Designing a nanobody against a cupin domain-containing protein

The target, a cupin domain-containing protein from a Deltaproteobacteria bacterium: MIVRNLNDPEVIRTSYIAHGGALARMVMTSSFLQGMEFLAYAILPPGHEIEEHIDPVEEIYFVLKGRGIMRVEDDEREVRERDAIWIPAGSAHSLRNHTQEKMEILVIAAYPRRR

The starting nanobody, numbered sequentially along its chain: QVQLQESGGGLVQAGGSLRLSCAASGRTSSLNNMGWFRQAPGKEREFVTAIRLSDGSTNYADSVKGRFTISRDNAKNTAYLQMNSLKPEDTAVYYCAGNDRRGGISFFVPYYWGQGTQVTVSS

Here is the predicted structure of the unmutated complex.
């Protein structure tokens, strides 16, 4: 069993600016995960965004706090606290914090299952 | 696990050049991409560049394009960062990073981190 807290020094030391505007921490990665690629925690300051990008993994964004404008391909909508957003592998996606409050999300990623 | 060790940091005058190395060891079969981040005093760690080890494709932050070049030597499990035309604003701790992600290099997610090497550019 491995347990990691967001405030553990080894998690805080993973902090970096992701996708032009999010402050991310890599909580768990494929350094020991067997089927999942990572679990990350991200803070999106007011007016900042996770810029549009494409990943070979599928992802879930889970909104812990705040609101934002989520785009996946041609679909765009507001998302809020306790929403879970599924992002298919290979889809273009972005998230913008259009509010004056910080936004906090969890990001879970895995490669698509083989058929 | 994968271990990453940076070397080649130091003090250099503005306009000068420096070459950083990052040697990977351990389970290097889990290593598909390598890259560099940097952290200036009082700032968050930011992306500099990355390379996909299989085909040598690269991605550069706009602030370093044309001045920095990433390369790799797969036989040595080593990535290199050639830094030219250095400016005082390039002063930072430079961190090697790696991941086992498949696909393109247009976005680099750091799974493994080195300990960092200091680069200081004096005016």
């Amino acid at each position: 069993m491995i347990v990691r807290n967001l405030n553990d020094p080894e998690v805080i030391r993973t902090s970096y600016i992701a996708h032009g505007g999010a402050l991310a921490r890599m909580v768990m990665t494929s350094s020991f995960l067997q089927g999942m690629e990572f679990l990350a925690y991200a803070i999106l300051p007011p007016g900042h965004e996770i810029e549009e990008h494409i990943d070979p993994v599928e992802e879930i964004y889970f909104v812990l706090k705040g609101r934002g404008i989520m785009r996946v391909e041609d679909d765009e909508r507001e998302v809020r606290e306790r929403d879970a957003i599924w992002i298919p592998a290979g889809s273009a996606h972005s998230l913008r914090n259009h509010t004056q409050e910080k936004m906090e999300i969890l990001v879970i990623a895995a490669y698509p299952r083989r058929r | 696990q994968v271990q990453l060790q940076e070397s080649g940091g130091g003090l250099v005058q503005a306009g000068g050049s420096l070459r950083l190395s990052c040697a990977a060891s351990g389970r290097t079969s889990s290593l598909n991409n390598m890259g560099w981040f940097r952290q200036a005093p009082g700032k968050e760690r930011e992306f500099v560049t990355a390379i996909r080890l299989s085909d040598g494709s690269t991605n550069y932050a706009d602030s370093v394009k044309g001045r920095f070049t990433i390369s790799r030597d797969n036989a040595k499990n080593t990535a290199y960062l050639q830094m030219n035309s250095l400016k005082p604003e390039d002063t930072a701790v430079y961190y090697c990073a790696g991941n086992d992600r498949r696909g393109g290099i247009s976005f680099f997610v750091p799974y493994y981190w080195g300990q960092g090497t200091q680069v200081t550019v004096s005016s």

All structures and binding outcomes here are computed predictions, and none has been measured in an experiment.

1. What happens when the nanobody's CDR3 loop takes D100G, R101Y and S106T together? The modelled interaction gets much weaker than that of the starting design, which remains the baseline. There, binder D100 hydrogen-bonds to target S30, binder R101 forms a salt bridge with target D55, and binder S106 makes no lasting contact. The new design has no reliable placement on the target, and this result alone cannot tell us which substitution is responsible.

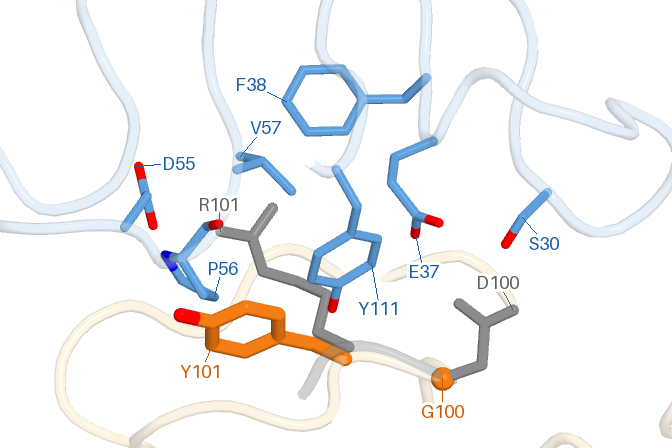
R101Y and D100G are laid onto the baseline pose near target S30, E37 and D55, with old side chains gray, new ones orange and target residues blue. Throughout, dashed lines are the polar contacts of just the one model drawn; the text counts only contacts that most of the models share.

2. What does R102S, further along CDR3, do alone? It makes the modelled interaction much weaker, and the baseline stays. Binder R102 rests against target Y111 and hydrogen-bonds to it through the backbone. Serine removes a positive charge close to target R114, which might seem helpful, yet the complex becomes uncertain. The long side chain's contact with the tyrosine may matter more than the repulsion.

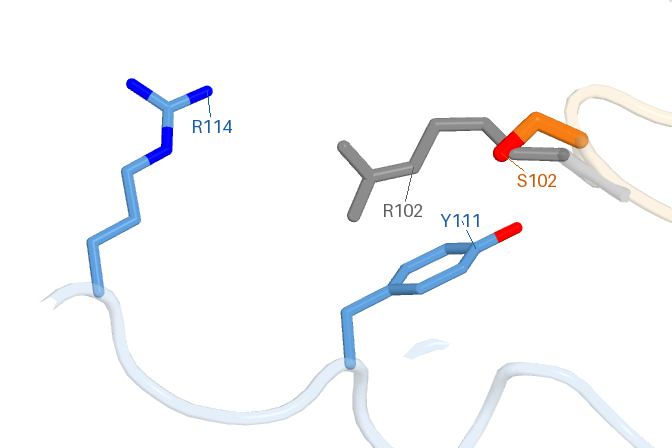
R102S is laid onto the baseline pose beside target Y111 and R114.

3. How does the binder fare with R101S? The modelled interaction is probably weaker, so the substitution is not kept. The salt bridge to target D55 disappears, serine finds no lasting partner, and the binder shifts on the target. A short, neutral side chain seems unable to span the gap that arginine crosses.

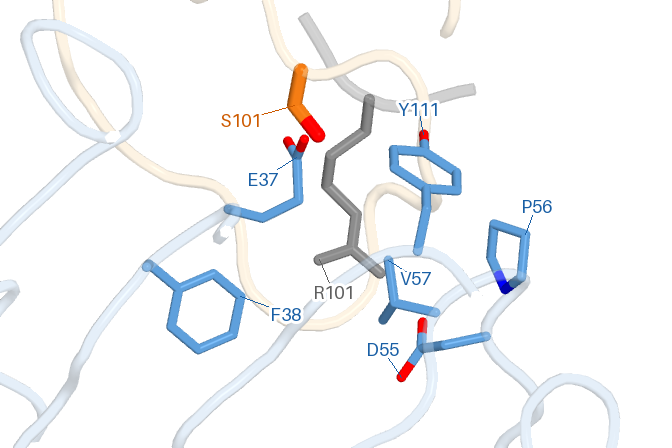
R101S is shown with target E37, D55, P56 and V57.

4. And what of R101V, at the same position? The modelled interaction weakens, leaving the baseline in place, and the binder's position becomes uncertain. Valine is short and nonpolar, with nothing to offer the carboxylate of target D55. Together with the serine result, this suggests that binder position 101 needs reach and a polar end.

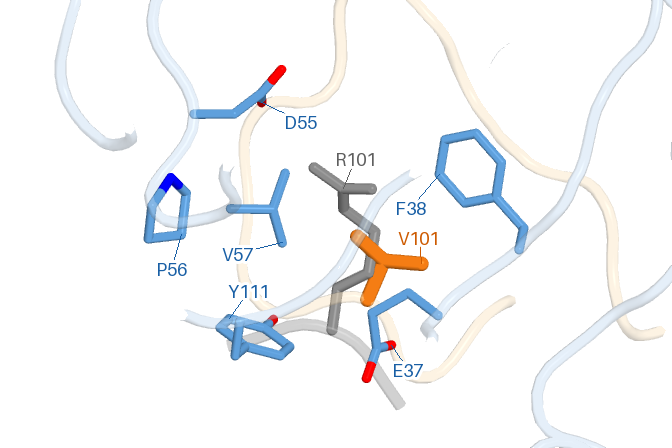
R101V is shown with target F38, D55, P56 and V57.

5. What follows from G103I in CDR3? A much weaker modelled interaction, and the substitution is dropped. Binder G103 only grazes P56 in a target loop, and with isoleucine no dependable arrangement emerges. So slight a contact does not explain the loss. There may be no room for a branched side chain, or CDR3 may need a backbone shape that glycine adopts more easily.

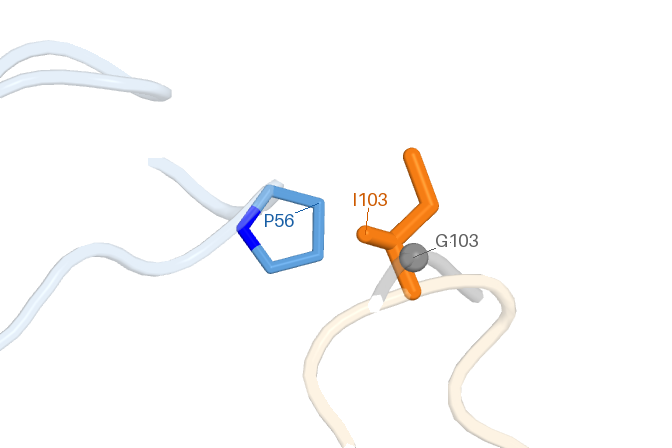
G103I is laid onto the baseline pose next to target P56.

6. Does Y112W, at the end of CDR3, change anything? The modelled interaction gets weaker, so tyrosine stays. Binder Y112 lies against S31 in a target loop, whereas the tryptophan design cannot be placed with confidence. A small serine offers little extra surface for a larger ring to cover, and the added bulk may be hard to fit.

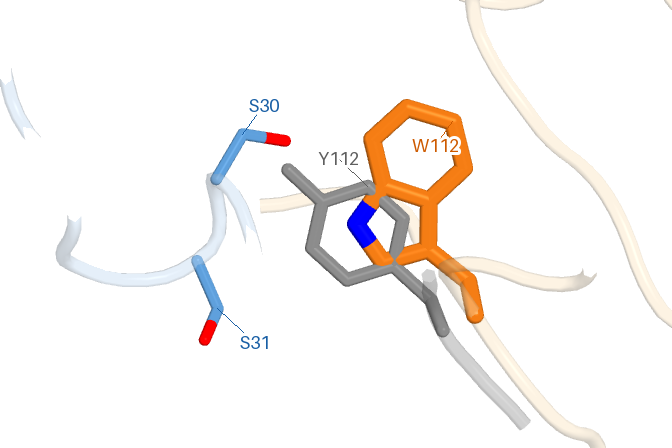
Y112W is shown beside target S30 and S31.

7. What is the combined effect of D100Y, R101E and P110S? The modelled interaction is far weaker, and none of them is carried forward. They alter the binder residues that meet target S30, D55 and Y16, respectively, and no clear binding geometry remains. Glutamate would bring a negative charge toward target D55, and serine lacks the proline ring that sits against target Y16. Either could hurt, as could the bulk at binder position 100, but their effects cannot be separated here.

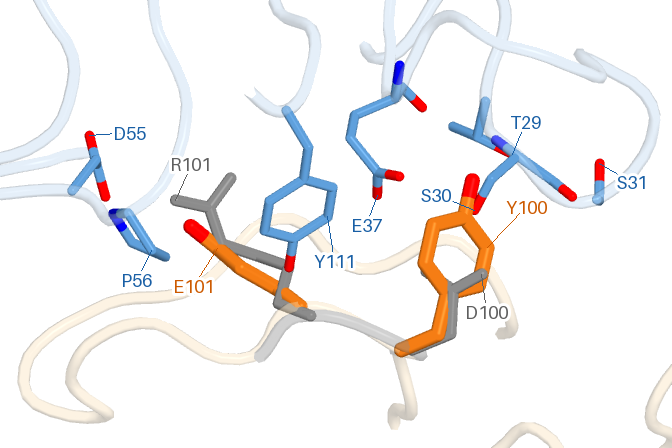
R101E and D100Y are laid onto the baseline pose near target S30, E37 and D55.

8. How does Y111Q in the binder's CDR3 turn out? It greatly weakens the modelled interaction and is set aside. Binder Y111 nestles against M26, T29 and F38 on the target's strands while hydrogen-bonding to target E37. Glutamine can form hydrogen bonds too, but its design has no well-defined fit. The site appears to call for both a broad aromatic face and a polar tip.

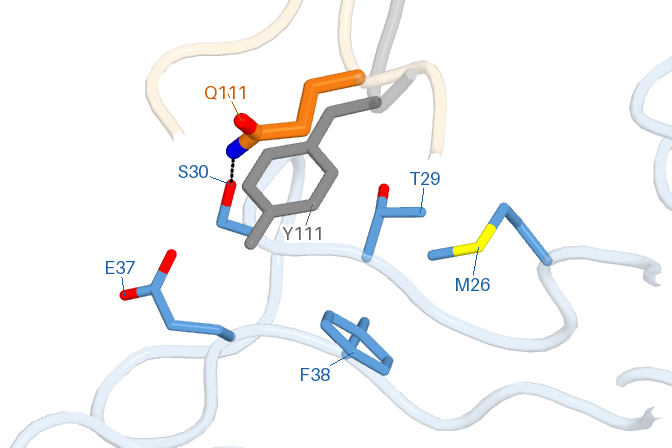
Binder Y111Q is shown among target M26, T29, E37 and F38.

9. What comes of F107N, in the middle of CDR3? The modelled interaction gets stronger, and this design becomes the baseline. Binder F107 lies against the target's loop histidines H19 and H53. Asparagine keeps the contact with H19, gives up H53 and adds a hydrogen bond to target D55. Its amide suits an acidic neighbour, which plausibly makes up for the lost ring in this setting.

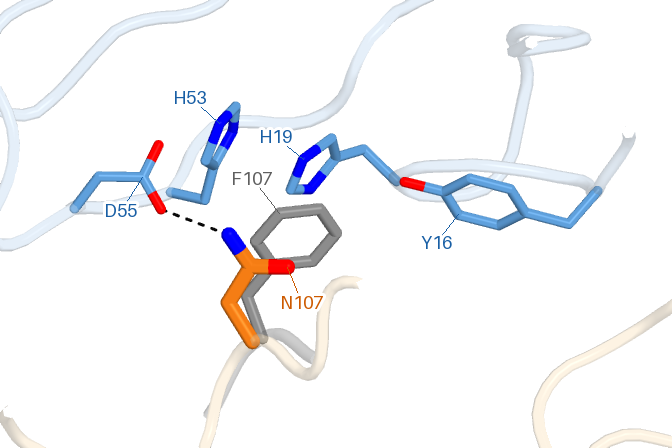
F107N is shown with target H19, H53 and D55.

10. With N107 in the binder, what does R101Y do alone? The modelled interaction becomes much weaker, so the baseline keeps its arginine. Tyrosine cannot form the salt bridge to target D55, and the prediction no longer settles on a trustworthy complex. Losing the charge pair is a possible cause, though without a reliable structure we cannot see how the ring would sit in this version of the loop.

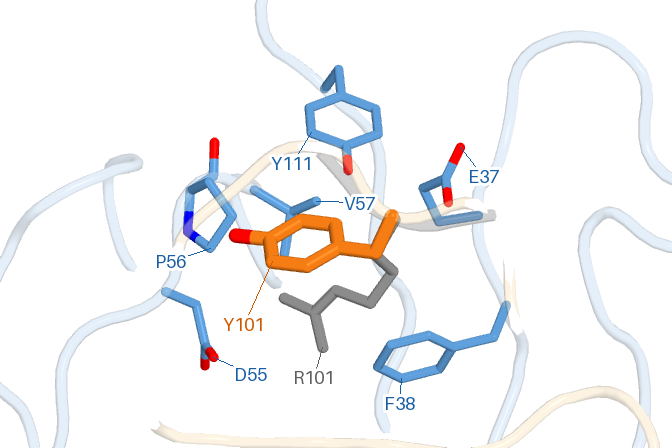
R101Y is laid onto the baseline pose near target E37, D55, P56 and V57.

11. Where do D100N, R101F and Y111H lead when made together in the binder? They lead to a far weaker modelled interaction and are discarded. Asparagine removes the charge from the residue that bonds to target S30, and phenylalanine cannot hydrogen-bond to target D55. Histidine puts a smaller ring where tyrosine meets target M26, T29, S30, E37 and F38. The binder's placement is uncertain, and no single substitution can be blamed.

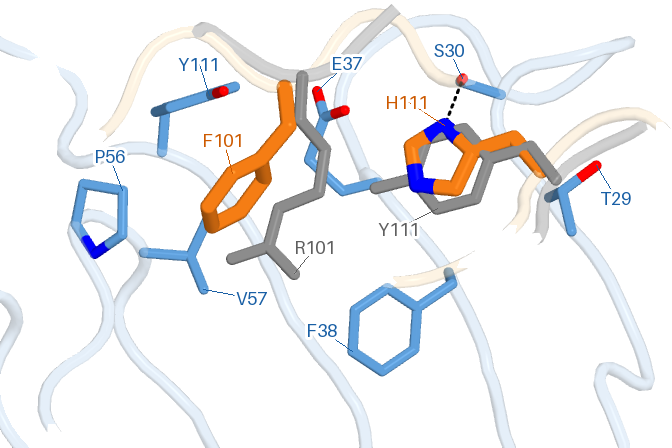
Binder Y111H and R101F are shown with target T29, E37, F38 and P56.

12. What does D100G do by itself? The modelled interaction weakens sharply, and the baseline is unchanged. Binder D100 sits near the like charge of target E37, so removing it might look attractive. But glycine also gives up the hydrogen bond to target S30 and makes the backbone more flexible, and either could explain why the binder loses its defined position. This substitution may have been enough to undermine the first design.

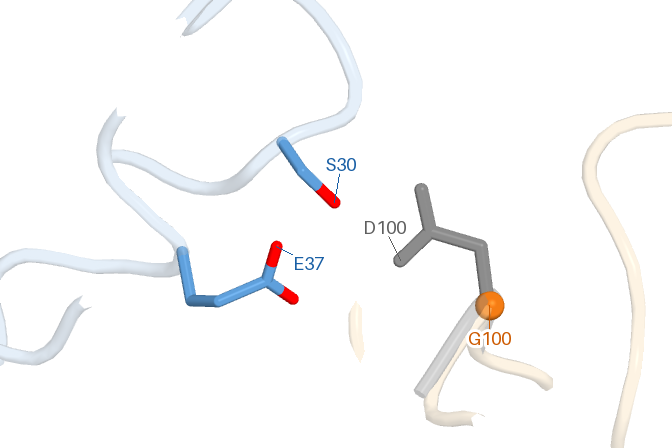
D100G is laid onto the baseline pose near target S30 and E37.

13. How does the binder respond to P110N in CDR3? Its modelled interaction is much weaker, and proline is retained. Binder P110 sits against the ring of Y16 on a target strand, while the asparagine design yields no convincing complex. Proline offers a compact nonpolar surface and restrains the backbone beside binder Y111. A flexible, polar replacement probably does neither job.

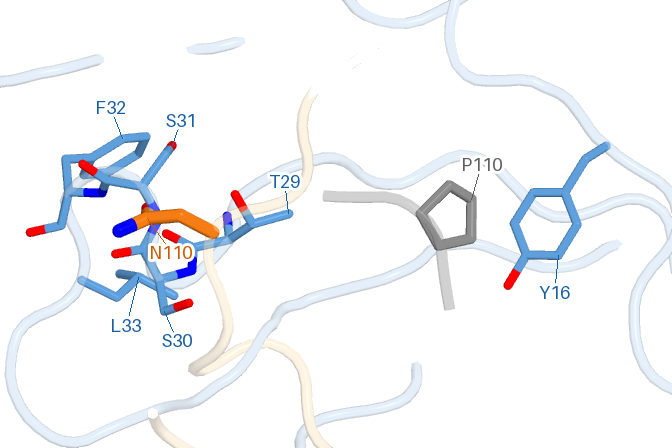
P110N is laid onto the baseline pose near target Y16, T29 and S30.

14. What does R102S do now that the binder carries N107? The modelled interaction gets weaker, and arginine stays. This time the complex remains defined: serine preserves the backbone hydrogen bond to target Y111 and adds another hydrogen bond to that residue, but the packing against it is lost. The new bond seems a poor exchange for arginine's long side chain lying along the tyrosine.

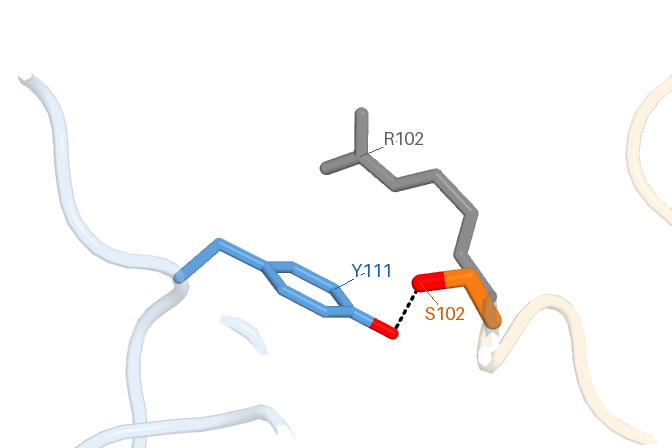
R102S is shown beside target Y111.

15. What is the result of V109M in CDR3? The modelled interaction strengthens, making this design the baseline. Like valine, methionine touches target M26 and F38, and nearby binder Y111 now also presses against target E37. The partners of position 109 are unchanged, but a longer, more flexible nonpolar side chain may fit this hydrophobic patch more closely and help seat the tyrosine.

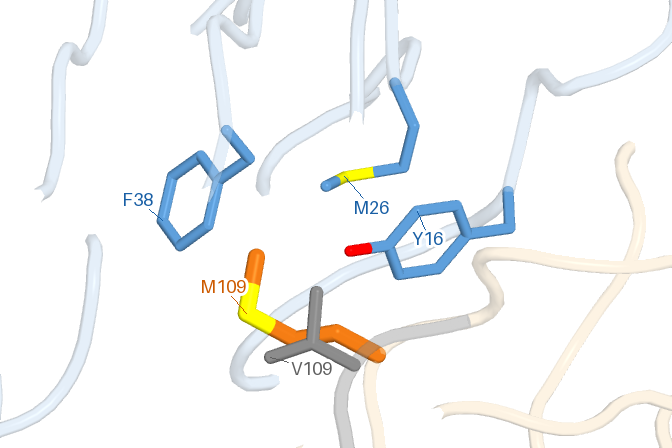
V109M is shown with target Y16, M26 and F38.

16. How does S106T fare alone? The modelled interaction stays about the same, and the baseline keeps serine. Neither residue makes lasting contact with the target from this CDR3 position, so threonine's extra methyl group appears to have little to gain or disturb.

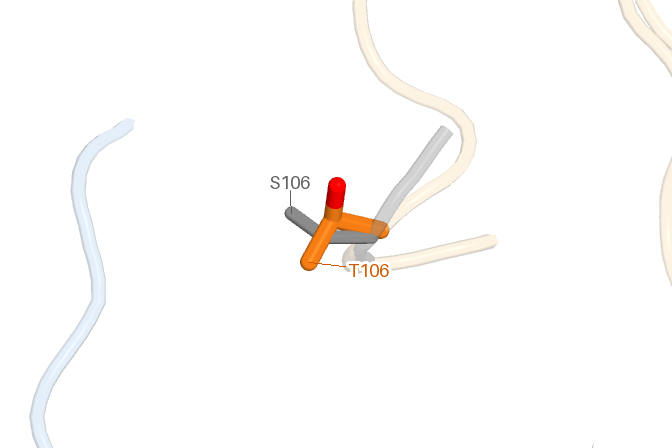
S106T is shown with no target residue near enough to be drawn.

17. With both N107 and M109 in the binder, what happens with D100G? Once again the modelled interaction is far weaker, and the substitution is not adopted. The aspartate that hydrogen-bonds to target S30 is gone, and the binder has no dependable orientation. The gains elsewhere in CDR3 evidently do not make up for it.

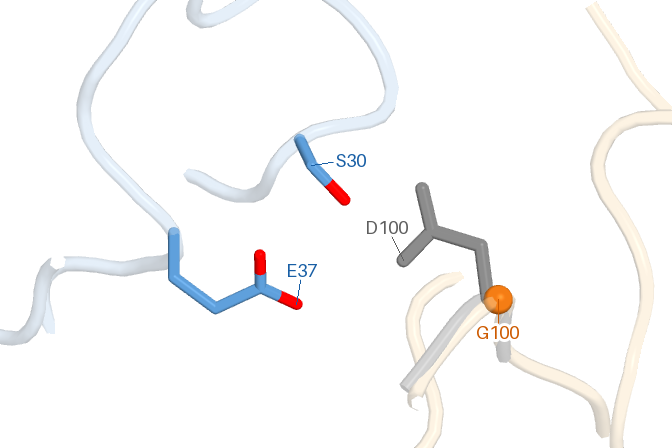
D100G is laid onto the baseline pose beside target S30 and E37.

18. What do R101Y, I105L and N107F do together? The modelled interaction gets much stronger, and this design becomes the baseline. Binder Y101 replaces the salt bridge with a hydrogen bond to target D55 and lays its ring against target E37, P56 and V57. Binder N107 touches only target H19 in the preceding baseline, whereas the restored F107 also reaches target E51 and H53. Binder L105, like the isoleucine before it, has no lasting contact. Broader aromatic packing is a plausible source of the gain, but no substitution can take sole credit. R101Y alone weakens the modelled interaction in design 10, so its value seems to depend on the residues at binder positions 105, 107 or 109.

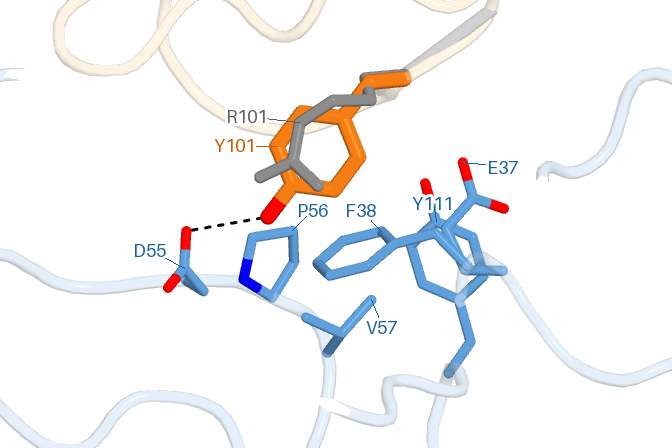
R101Y is shown with target E37, D55, P56 and V57.

Design 18 is the best overall, with a confidently modelled interface and a predicted interaction much stronger than at the start. It differs from the starting nanobody by R101Y, I105L and V109M, since position 107 has returned to phenylalanine.

Its sequence is: QVQLQESGGGLVQAGGSLRLSCAASGRTSSLNNMGWFRQAPGKEREFVTAIRLSDGSTNYADSVKGRFTISRDNAKNTAYLQMNSLKPEDTAVYYCAGNDYRGGLSFFMPYYWGQGTQVTVSS

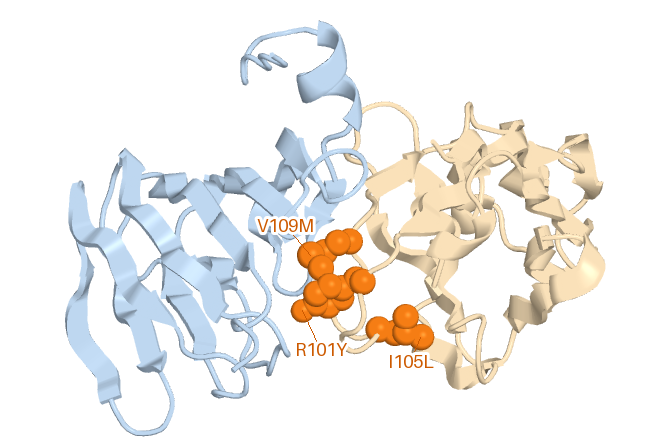
The whole final complex is shown with the target pale blue, the binder pale orange and the side chains that differ from the start as orange spheres.

For this target, the predictions favor a CDR3 that combines close packing with well-placed hydrogen bonds. On the target's strands, they favor a flexible nonpolar methionine at binder 109 for M26 and F38, proline at 110 for Y16 and M26, and tyrosine at 111 for M26, T29 and E37. Along the target's loops, they favor aspartate at binder 100 for S30, a long arginine at 102 for target Y111, glycine at 103 and tyrosine at 112 for S31. The binder's framework also contributes, though it is never varied: Q1 meets target S31, while F37, E44, R45 and W113 engage target R13, T14, Y16, I17 and L23.

Binder positions 101 and 107 are best chosen together. Position 101 favors a long side chain that can bond to target D55, either arginine or, in the company of L105, F107 and M109, tyrosine. Position 107 accepts asparagine alongside R101, while the strongest predicted design has phenylalanine there against target H19, E51 and H53. The predictions argue against glycine at binder 100, short side chains at 101 or 102, added bulk at 103 or 112, and exchanging the rings at 110 and 111 for polar amides.